# Designing a minibinder against a bacterial PTS EIIA domain

The target is a bacterial PTS EIIA type-2 domain-containing protein.

Target sequence: MKIDEILKKESVIPDLAGKNKPEVIKEMAQCLKKNNIIKNDQALFETLMEREKLGSTGIGENVAIPHGKSDEVTKIITVFARSLNGVDFESLDQKPVHFVCMVIAPAHSTGQHLKVLARISRLFKNQGLREGVLKSENSDAIYSILLEEDSKFI

Starting binder sequence: QSSYNRAVYKAIYDAIAEIEASDKGEEIDRDTLRKLVKDFNSKFKLPVNADTVIELLTAAADEDDGDDYVNISEALVVLLALVGELLEQQ

Here is the predicted structure of the unmutated complex.
């Protein structure tokens, strides 16, 4: 499943205002509401925060992949956000997070969202991609770099 | 409960990070992954199916046609996501 199938250009936040996990997850859920992808951003925020309480999705390499299930979506959707200053996401490696990719799956998803999480993790293991995203001028440039690097995988 | 869940997550993260740091590269062999899952299942009483994890990893972005290795970052994320779903059911 390619990134362009699940990430819309308008769902790229070029610089997060949030400084910690709750603020970032709220900001990203609000992005989906602003773009008319979901109606209840508060419910999504609460779902994602409950998932984070089990264990942080900040997995190292300055990356976090918050995820959860929602009745409001019929297919997997994502939001990508960059933080130039870094976020305290309570990462498992105890380092700041600069790249957050939120993954929302239909309530009865049984495996497709796991493949998306795996693809995102593989993509952001690439240091050239991380550096390119940090140096990008705007959301359009970020989107283009993500799709270019994603095109190298089948 | 929440302290236990974090200990499970930390243990998985640390085990994968240690394998990666030993210069096994960006991949983990399937037999090592199976043993890791078996050990975590026993220690934490988790019903994770190692072959399901491997199947997901080989189907998601496989350019490595049926070799004995899977991507270590993908293994970490899939394991953590599956464990998270199991812990939510408690």
């Amino acid at each position: 499943m390619k990134i362009d199938e699940i990430l819309k250009k308008e769902s790229v936040i070029p610089d997060l205002a949030g400084k910690n996990k709750p603020e970032v997850i709220k900001e990203m859920a609000q992005c989906l509401k602003k773009n008319n992808i979901i109606k209840n951003d508060q419910a999504l925020f609460e779902t994602l925060m409950e998932r984070e309480k089990l264990g942080s999705t900040g997995i190292g390499e300055n990356v976090a992949i918050p995820h959860g299930k929602s009745d409001e979506v019929t297919k997997i959707i994502t939001v990508f956000a960059r933080s130039l200053n870094g976020v305290d996401f309570e990462s498992l490696d105890q380092k700041p997070v600069h790249f957050v990719c939120m993954v929302i799956a239909p309530a009865h998803s049984t495996g497709q969202h796991l493949k998306v999480l795996a693809r995102i993790s593989r993509l952001f293991k690439n240091q050239g991609l991380r550096e390119g995203v940090l140096k990008s001028e705007n959301s359009d440039a970020i989107y283009s770099i993500l799709l270019e690097e994603d095109s190298k995988f089948i | 409960q929440s302290s236990y869940n974090r200990a499970v997550y930390k243990a998985i993260y640390d085990a994968i990070a240690e394998i990666e740091a030993s210069d096994k590269g960006e991949e983990i062999d399937r037999d090592t992954l199976r043993k890791l899952v078996k050990d975590f299942n026993s220690k934490f009483k988790l019903p994770v199916n190692a072959d399901t994890v491997i199947e997901l990893l080989t189907a998601a972005a496989d350019e490595d046609d049926g070799d004995d290795y899977v991507n270590i970052s993908e293994a970490l994320v899939v394991l953590l996501a599956l464990v998270g779903e199991l812990l939510e059911q408690q």

All structures and binding outcomes here come from computed models of the complex, not from measurements.

## 1. Val77Ile

Replacing Val77 with isoleucine in the binder's fourth helix lowers predicted affinity. Valine rests against target Ile59, Leu117 and Ser121, while isoleucine keeps the hydrophobic partners but loses Ser121. Elsewhere, binder Glu63 gains a salt bridge to target Arg122, and binder Leu56 leaves target Lys115. The site may have little room for an extra carbon. The starting design remains the running best.

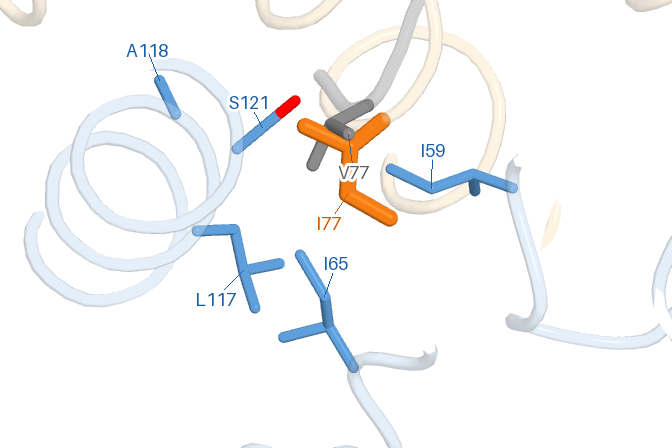
Val77Ile, with the old side chain in gray, the new one in orange, and target residues including Ile59, Leu117 and Ser121 in blue. Each close-up shows one of several predicted models, with close polar atoms joined by dashes; only those that persist from model to model count as bonds in the text.

## 2. Leu56Ile

With Leu56Ile, in the binder's third helix, computed binding goes up. Leucine touches target Leu114 and Lys115, whereas isoleucine touches only Leu114, so the contacts alone do not explain the gain. Isoleucine is the same size but branches nearer the backbone, a shape that may sit more comfortably against Leu114. This candidate becomes the running best, and Ile56 is carried forward.

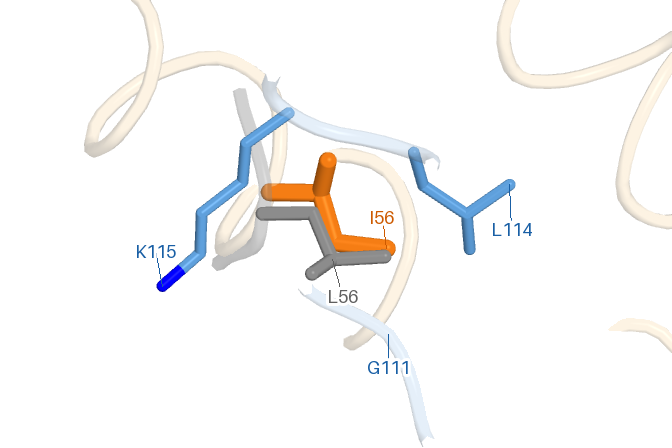
Leu56Ile beside target Gly111, Leu114 and Lys115.

## 3. Tyr13Arg

The candidate carrying Tyr13Arg in the first helix is expected to be a much weaker binder than the running best. Tyrosine lies against target Leu92 and Asp93. Arginine keeps only Leu92 and, despite its positive charge, forms no salt bridge with Asp93. New contacts from binder Val77 to target Ile65 and binder Leu87 to target Leu54 do not compensate. This patch seems to prefer a flat ring to a flexible, charged chain.

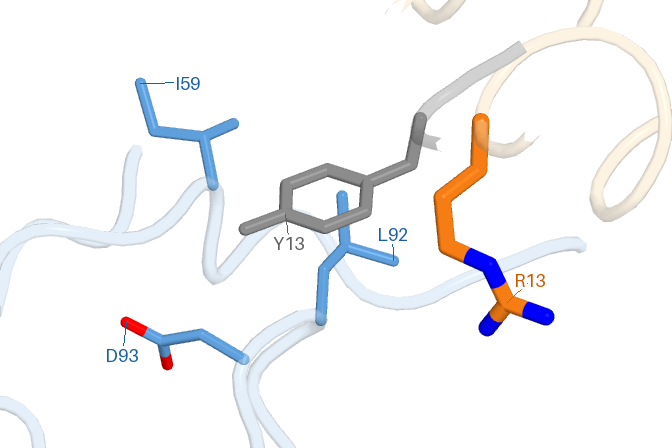
Tyr13Arg near target Ile59, Leu92 and Asp93.

## 4. Glu85Met

Glu85Met, in the binder's fourth helix, comes out behind in the prediction. Glutamate forms a hydrogen bond with target His113, which methionine trades for packing against target Thr110 and Leu114. The polar interaction appears to be worth more than the added nonpolar contact, and the running best keeps Glu85.

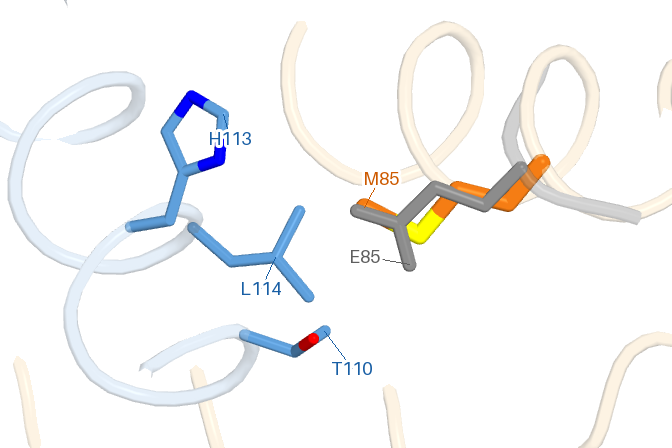
Glu85Met with target Thr110, His113 and Leu114.

## 5. Glu85Ser

At the same binder position, Glu85Ser decreases predicted affinity sharply. The hydrogen bond to target His113 disappears, and serine finds no lasting partner on the target. Its hydroxyl can form hydrogen bonds, but the side chain is probably too short to reach. Methionine at least offers packing in exchange, which may explain its smaller penalty.

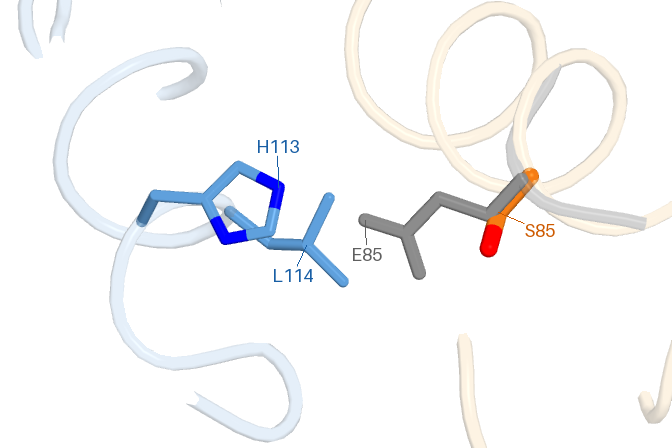
Glu85Ser with target His113 and Leu114.

## 6. Asp62Glu

Asp62Glu, in a binder loop, is predicted to be neutral. Both side chains lean on target Ile154. The replacement preserves the negative charge and adds a methylene group, which a loop can plausibly absorb by shifting a little. The running best stays as it is.

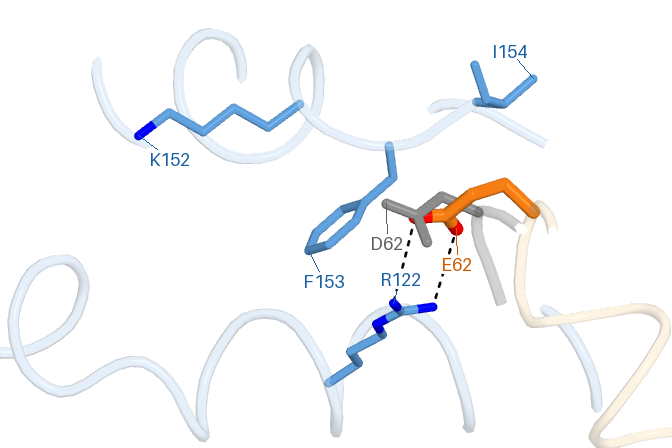
Asp62Glu near target Arg122, Lys152, Phe153 and Ile154.

## 7. Leu87Val

Computed binding goes far down with Leu87Val, near the end of the binder's fourth helix. Leucine only grazes target Leu54, and valine makes firmer contact with it. However, binder Glu88 loses that same partner and binder Tyr13 loses target Asp93, although binder Ser73 gains a hydrogen bond to target Lys125. Valine is shorter and less suited to helices than leucine, so it may disturb how the binder is seated. Leu87 stays.

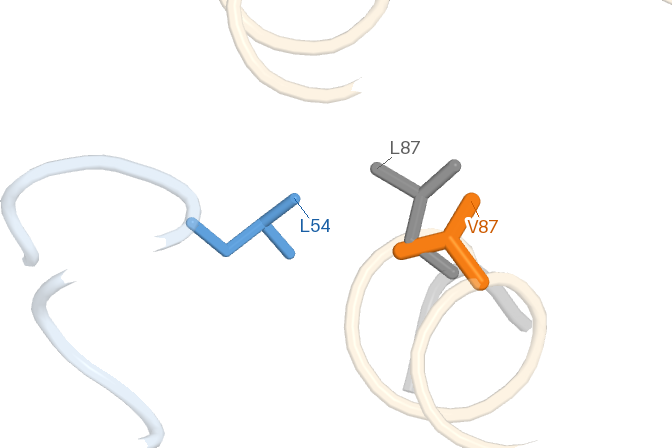
Leu87Val next to target Leu54.

## 8. Ala81Tyr

Ala81Tyr, in the binder's fourth helix, leaves predicted affinity about the same. Alanine lightly brushes target His67, Leu114 and Leu117, while tyrosine presses against these as well as Thr110 and His113. Binder Lys10 also gains a hydrogen bond to the backbone of target Leu92.

In exchange, binder Val77 loses target Ile59, binder Leu82 loses target Leu114, and binder Glu85 swaps its hydrogen bond to target His113 for a salt bridge with Lys69. The gains and losses seem to cancel, and the replacement is not kept.

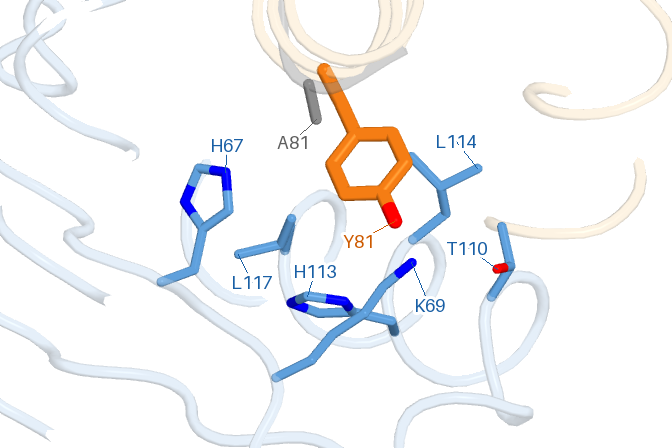
Ala81Tyr among target His67, Lys69, Thr110, His113, Leu114 and Leu117.

## 9. Glu74Asn

The replacement Glu74Asn, early in the binder's fourth helix, is predicted to be deleterious. Glutamate lies against target Ala118 and Arg122 and forms a salt bridge with the arginine. Asparagine keeps the packing but replaces the salt bridge with hydrogen bonds to the backbone of those residues.

The surroundings also shift. Binder Ala60 meets target Ala118, the backbone of binder Ala61 hydrogen-bonds to target Arg122, and target Ile59 passes from binder Val77 to Leu76. Satisfying the short amide may require a less favorable fit, so the lost charge need not be the cause.

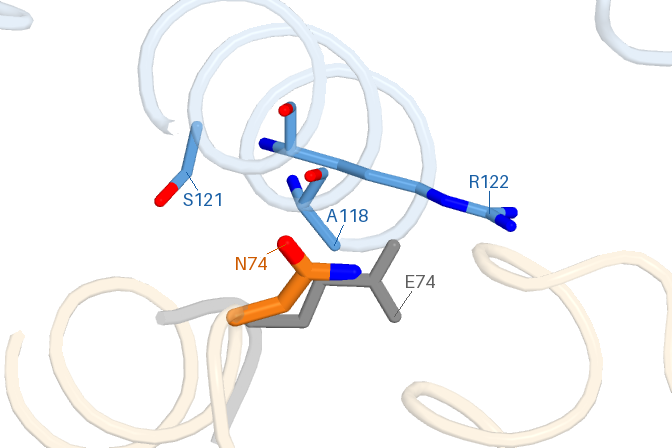
Glu74Asn with target Ala118, Ser121 and Arg122.

## 10. Ala81Arg

Ala81Arg puts the candidate far behind the running best in the prediction. The binder's alanine sits at the edge of contact with target His67, Leu114 and Leu117. With arginine, the binder cannot be placed reliably on the target, so there are no new contacts to interpret. Because tyrosine is tolerated here, bulk alone is an unlikely cause, and a positive charge beside the target's leucines is a more plausible one.

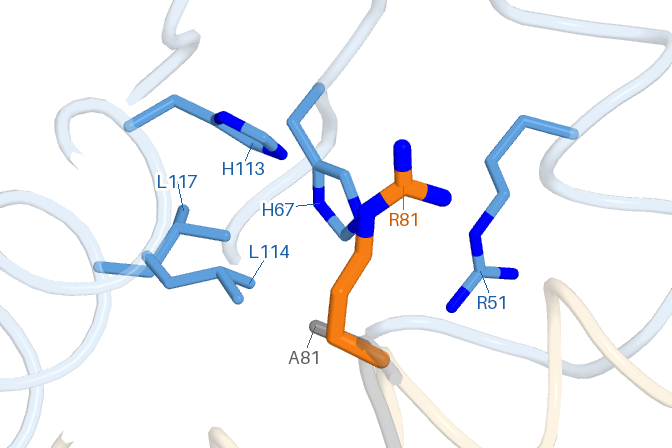
Ala81Arg with target Arg51, His67, His113, Leu114 and Leu117.

## 11. Glu74Asp

Predicted affinity decreases steeply with Glu74Asp, which shortens the binder's side chain by a carbon. Aspartate retains the salt bridge to target Arg122 and the contact with Ala118, but no longer packs along the arginine. The backbone of neighboring binder Ser73 also loses its hydrogen bond to target Ser121. Pairing the charges over a shorter reach may pull this part of the helix out of position.

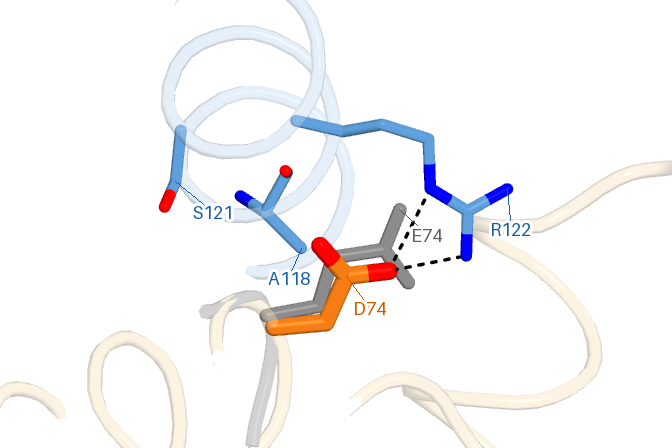
Glu74Asp beside target Ala118, Ser121 and Arg122.

## 12. Glu74Ala

The Glu74Ala candidate comes out about level with the running best in the prediction. Alanine still touches target Ala118 but gives up Arg122 entirely. Elsewhere, binder Glu26 meets target Lys125, and binder Glu20 approaches the like charge of target Glu61.

The salt bridge at position 74 therefore looks dispensable. Asparagine and aspartate probably suffer from holding a polar group close to the helix, a problem that both the longer glutamate and the nonpolar alanine avoid. The running best keeps Glu74.

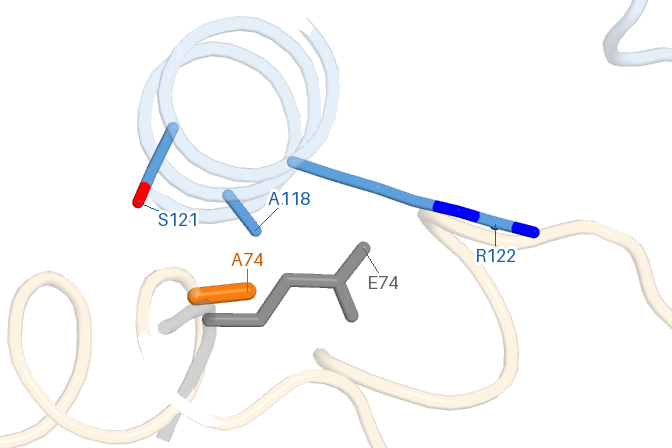
Glu74Ala near target Ala118, Ser121 and Arg122.

## 13. Asp62Pro

Computed binding is essentially unchanged by Asp62Pro in the binder loop. Proline does not maintain the aspartate's contact with target Ile154, but the adjacent binder Glu63 takes it over. The loop seems able to accommodate even a rigid, uncharged residue by presenting a neighbor instead. Asp62 is retained.

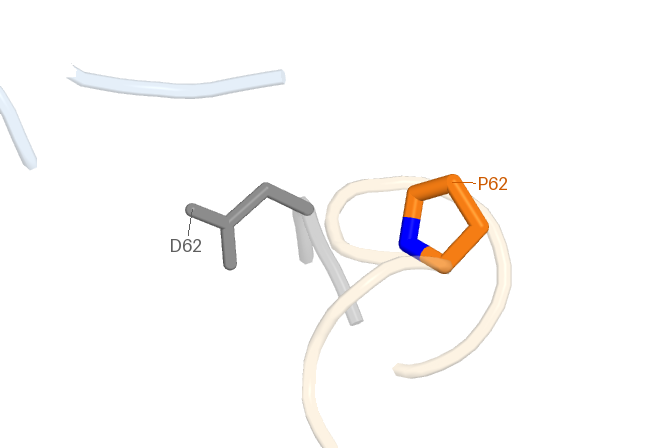
Asp62Pro, with the old binder laid onto the new pose and no target residue close enough to be drawn.

## 14. Leu76Val

With Leu76Val in the fourth helix, the design is expected to be a far weaker binder. Leucine makes only glancing contact with target Ile59, and valine has no consistent partner on the target. Binder Tyr13 loses target Asp93, while binder Val77 and Leu87 pick up target Ile65 and Leu54, respectively, and the backbone of binder Leu80 hydrogen-bonds to target Arg51.

So small a direct loss hardly explains the outcome. Leu76 may instead support the binder's own fold and position the residues around it.

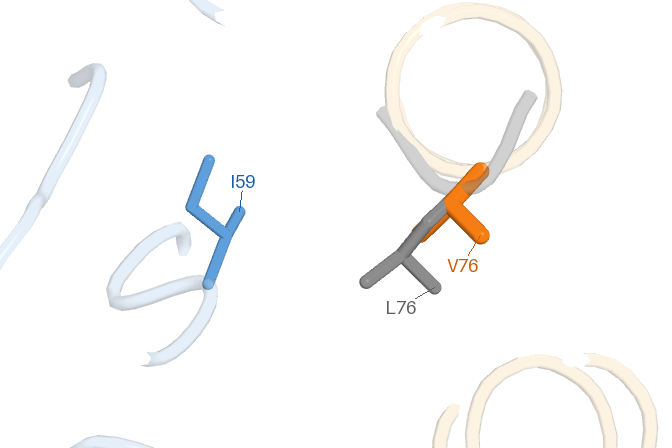
Leu76Val near target Ile59.

## 15. Ser73Ala

Ser73Ala, in the binder's fourth helix, brings computed binding down. The hydrogen bond to target Ser121 survives because it uses the binder's backbone. Alanine also keeps the packing against Ser121 and adds target Lys125, so the contacts offer no clear reason for the decline. The serine hydroxyl may simply suit these polar surroundings better, and Ser73 stays.

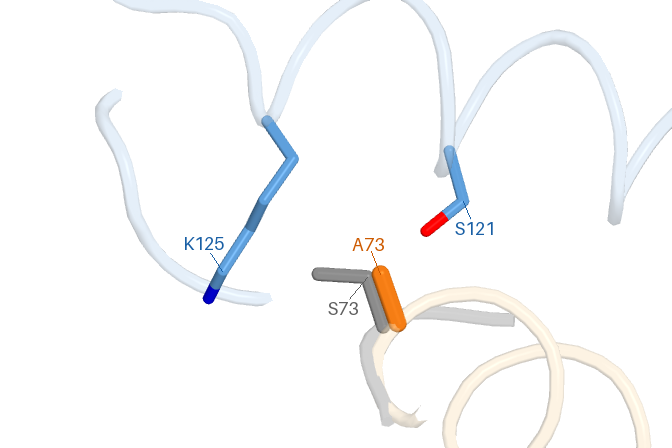
Ser73Ala with target Ser121 and Lys125.

## 16. Tyr13Phe

Tyr13Phe, in the binder's first helix, increases predicted affinity. Phenylalanine preserves the tyrosine's contacts with target Leu92 and Asp93 and also reaches Ile59. Removing the hydroxyl probably lets the ring settle against this largely hydrophobic patch, a reading consistent with the poor result for arginine. This candidate becomes the running best.

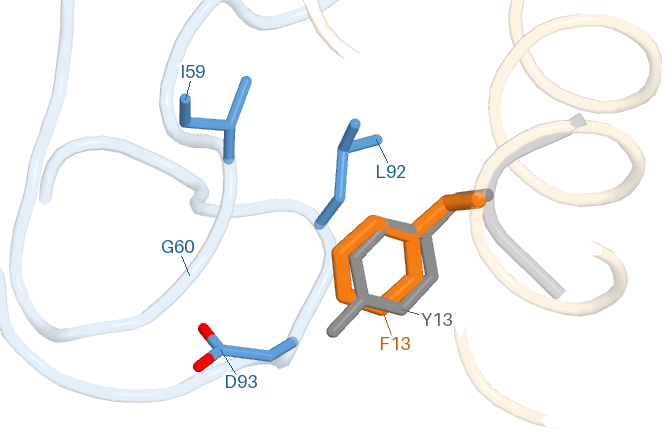
Tyr13Phe among target Ile59, Gly60, Leu92 and Asp93.

## The final design and what the target wants

The best design overall carries Leu56Ile and Tyr13Phe. It comes out far ahead of the starting design in the prediction, and its interface is modelled with confidence.

Final binder sequence: QSSYNRAVYKAIFDAIAEIEASDKGEEIDRDTLRKLVKDFNSKFKLPVNADTVIEILTAAADEDDGDDYVNISEALVVLLALVGELLEQQ

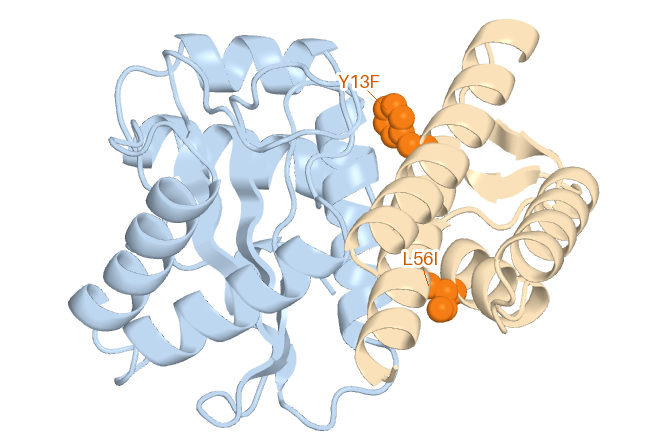
The whole final complex, with the target in pale blue, the binder in pale orange, and the side chains changed by Tyr13Phe and Leu56Ile as orange spheres.

The predictions favor well-fitted nonpolar side chains on the target's hydrophobic surface. On the binder, that means phenylalanine at 13 against target Ile59 and Leu92, isoleucine at 56 against target Leu114, and valine rather than isoleucine at 77 against target Ile59 and Leu117. They also favor leucine over valine at binder positions 76 and 87, despite the leucines' slight contact with the target.

Among the binder's polar residues, the predictions favor glutamate at 85, which reaches target His113, and serine at 73, beside target Ser121. Binder position 74 accepts glutamate or alanine, position 81 alanine or tyrosine, and loop position 62 aspartate, glutamate or proline.

The final model also has hydrogen bonds from binder Tyr9 to target Arg51 and from binder Lys10 to the backbone of target Leu92. Salt bridges join binder Glu20 to target Lys125 and binder Asp62 to target Arg119, while binder Leu82 and Glu88 rest on target Leu114 and Leu54, respectively. Apart from Asp62, these binder residues are never replaced, so their importance is untested.

The predictions argue against arginine at binder positions 13 and 81, asparagine or aspartate at 74, and methionine or serine at 85. Added contacts often bring no predicted gain on this target, and the favored replacements are small refinements of side chains that already lie on its hydrophobic patches.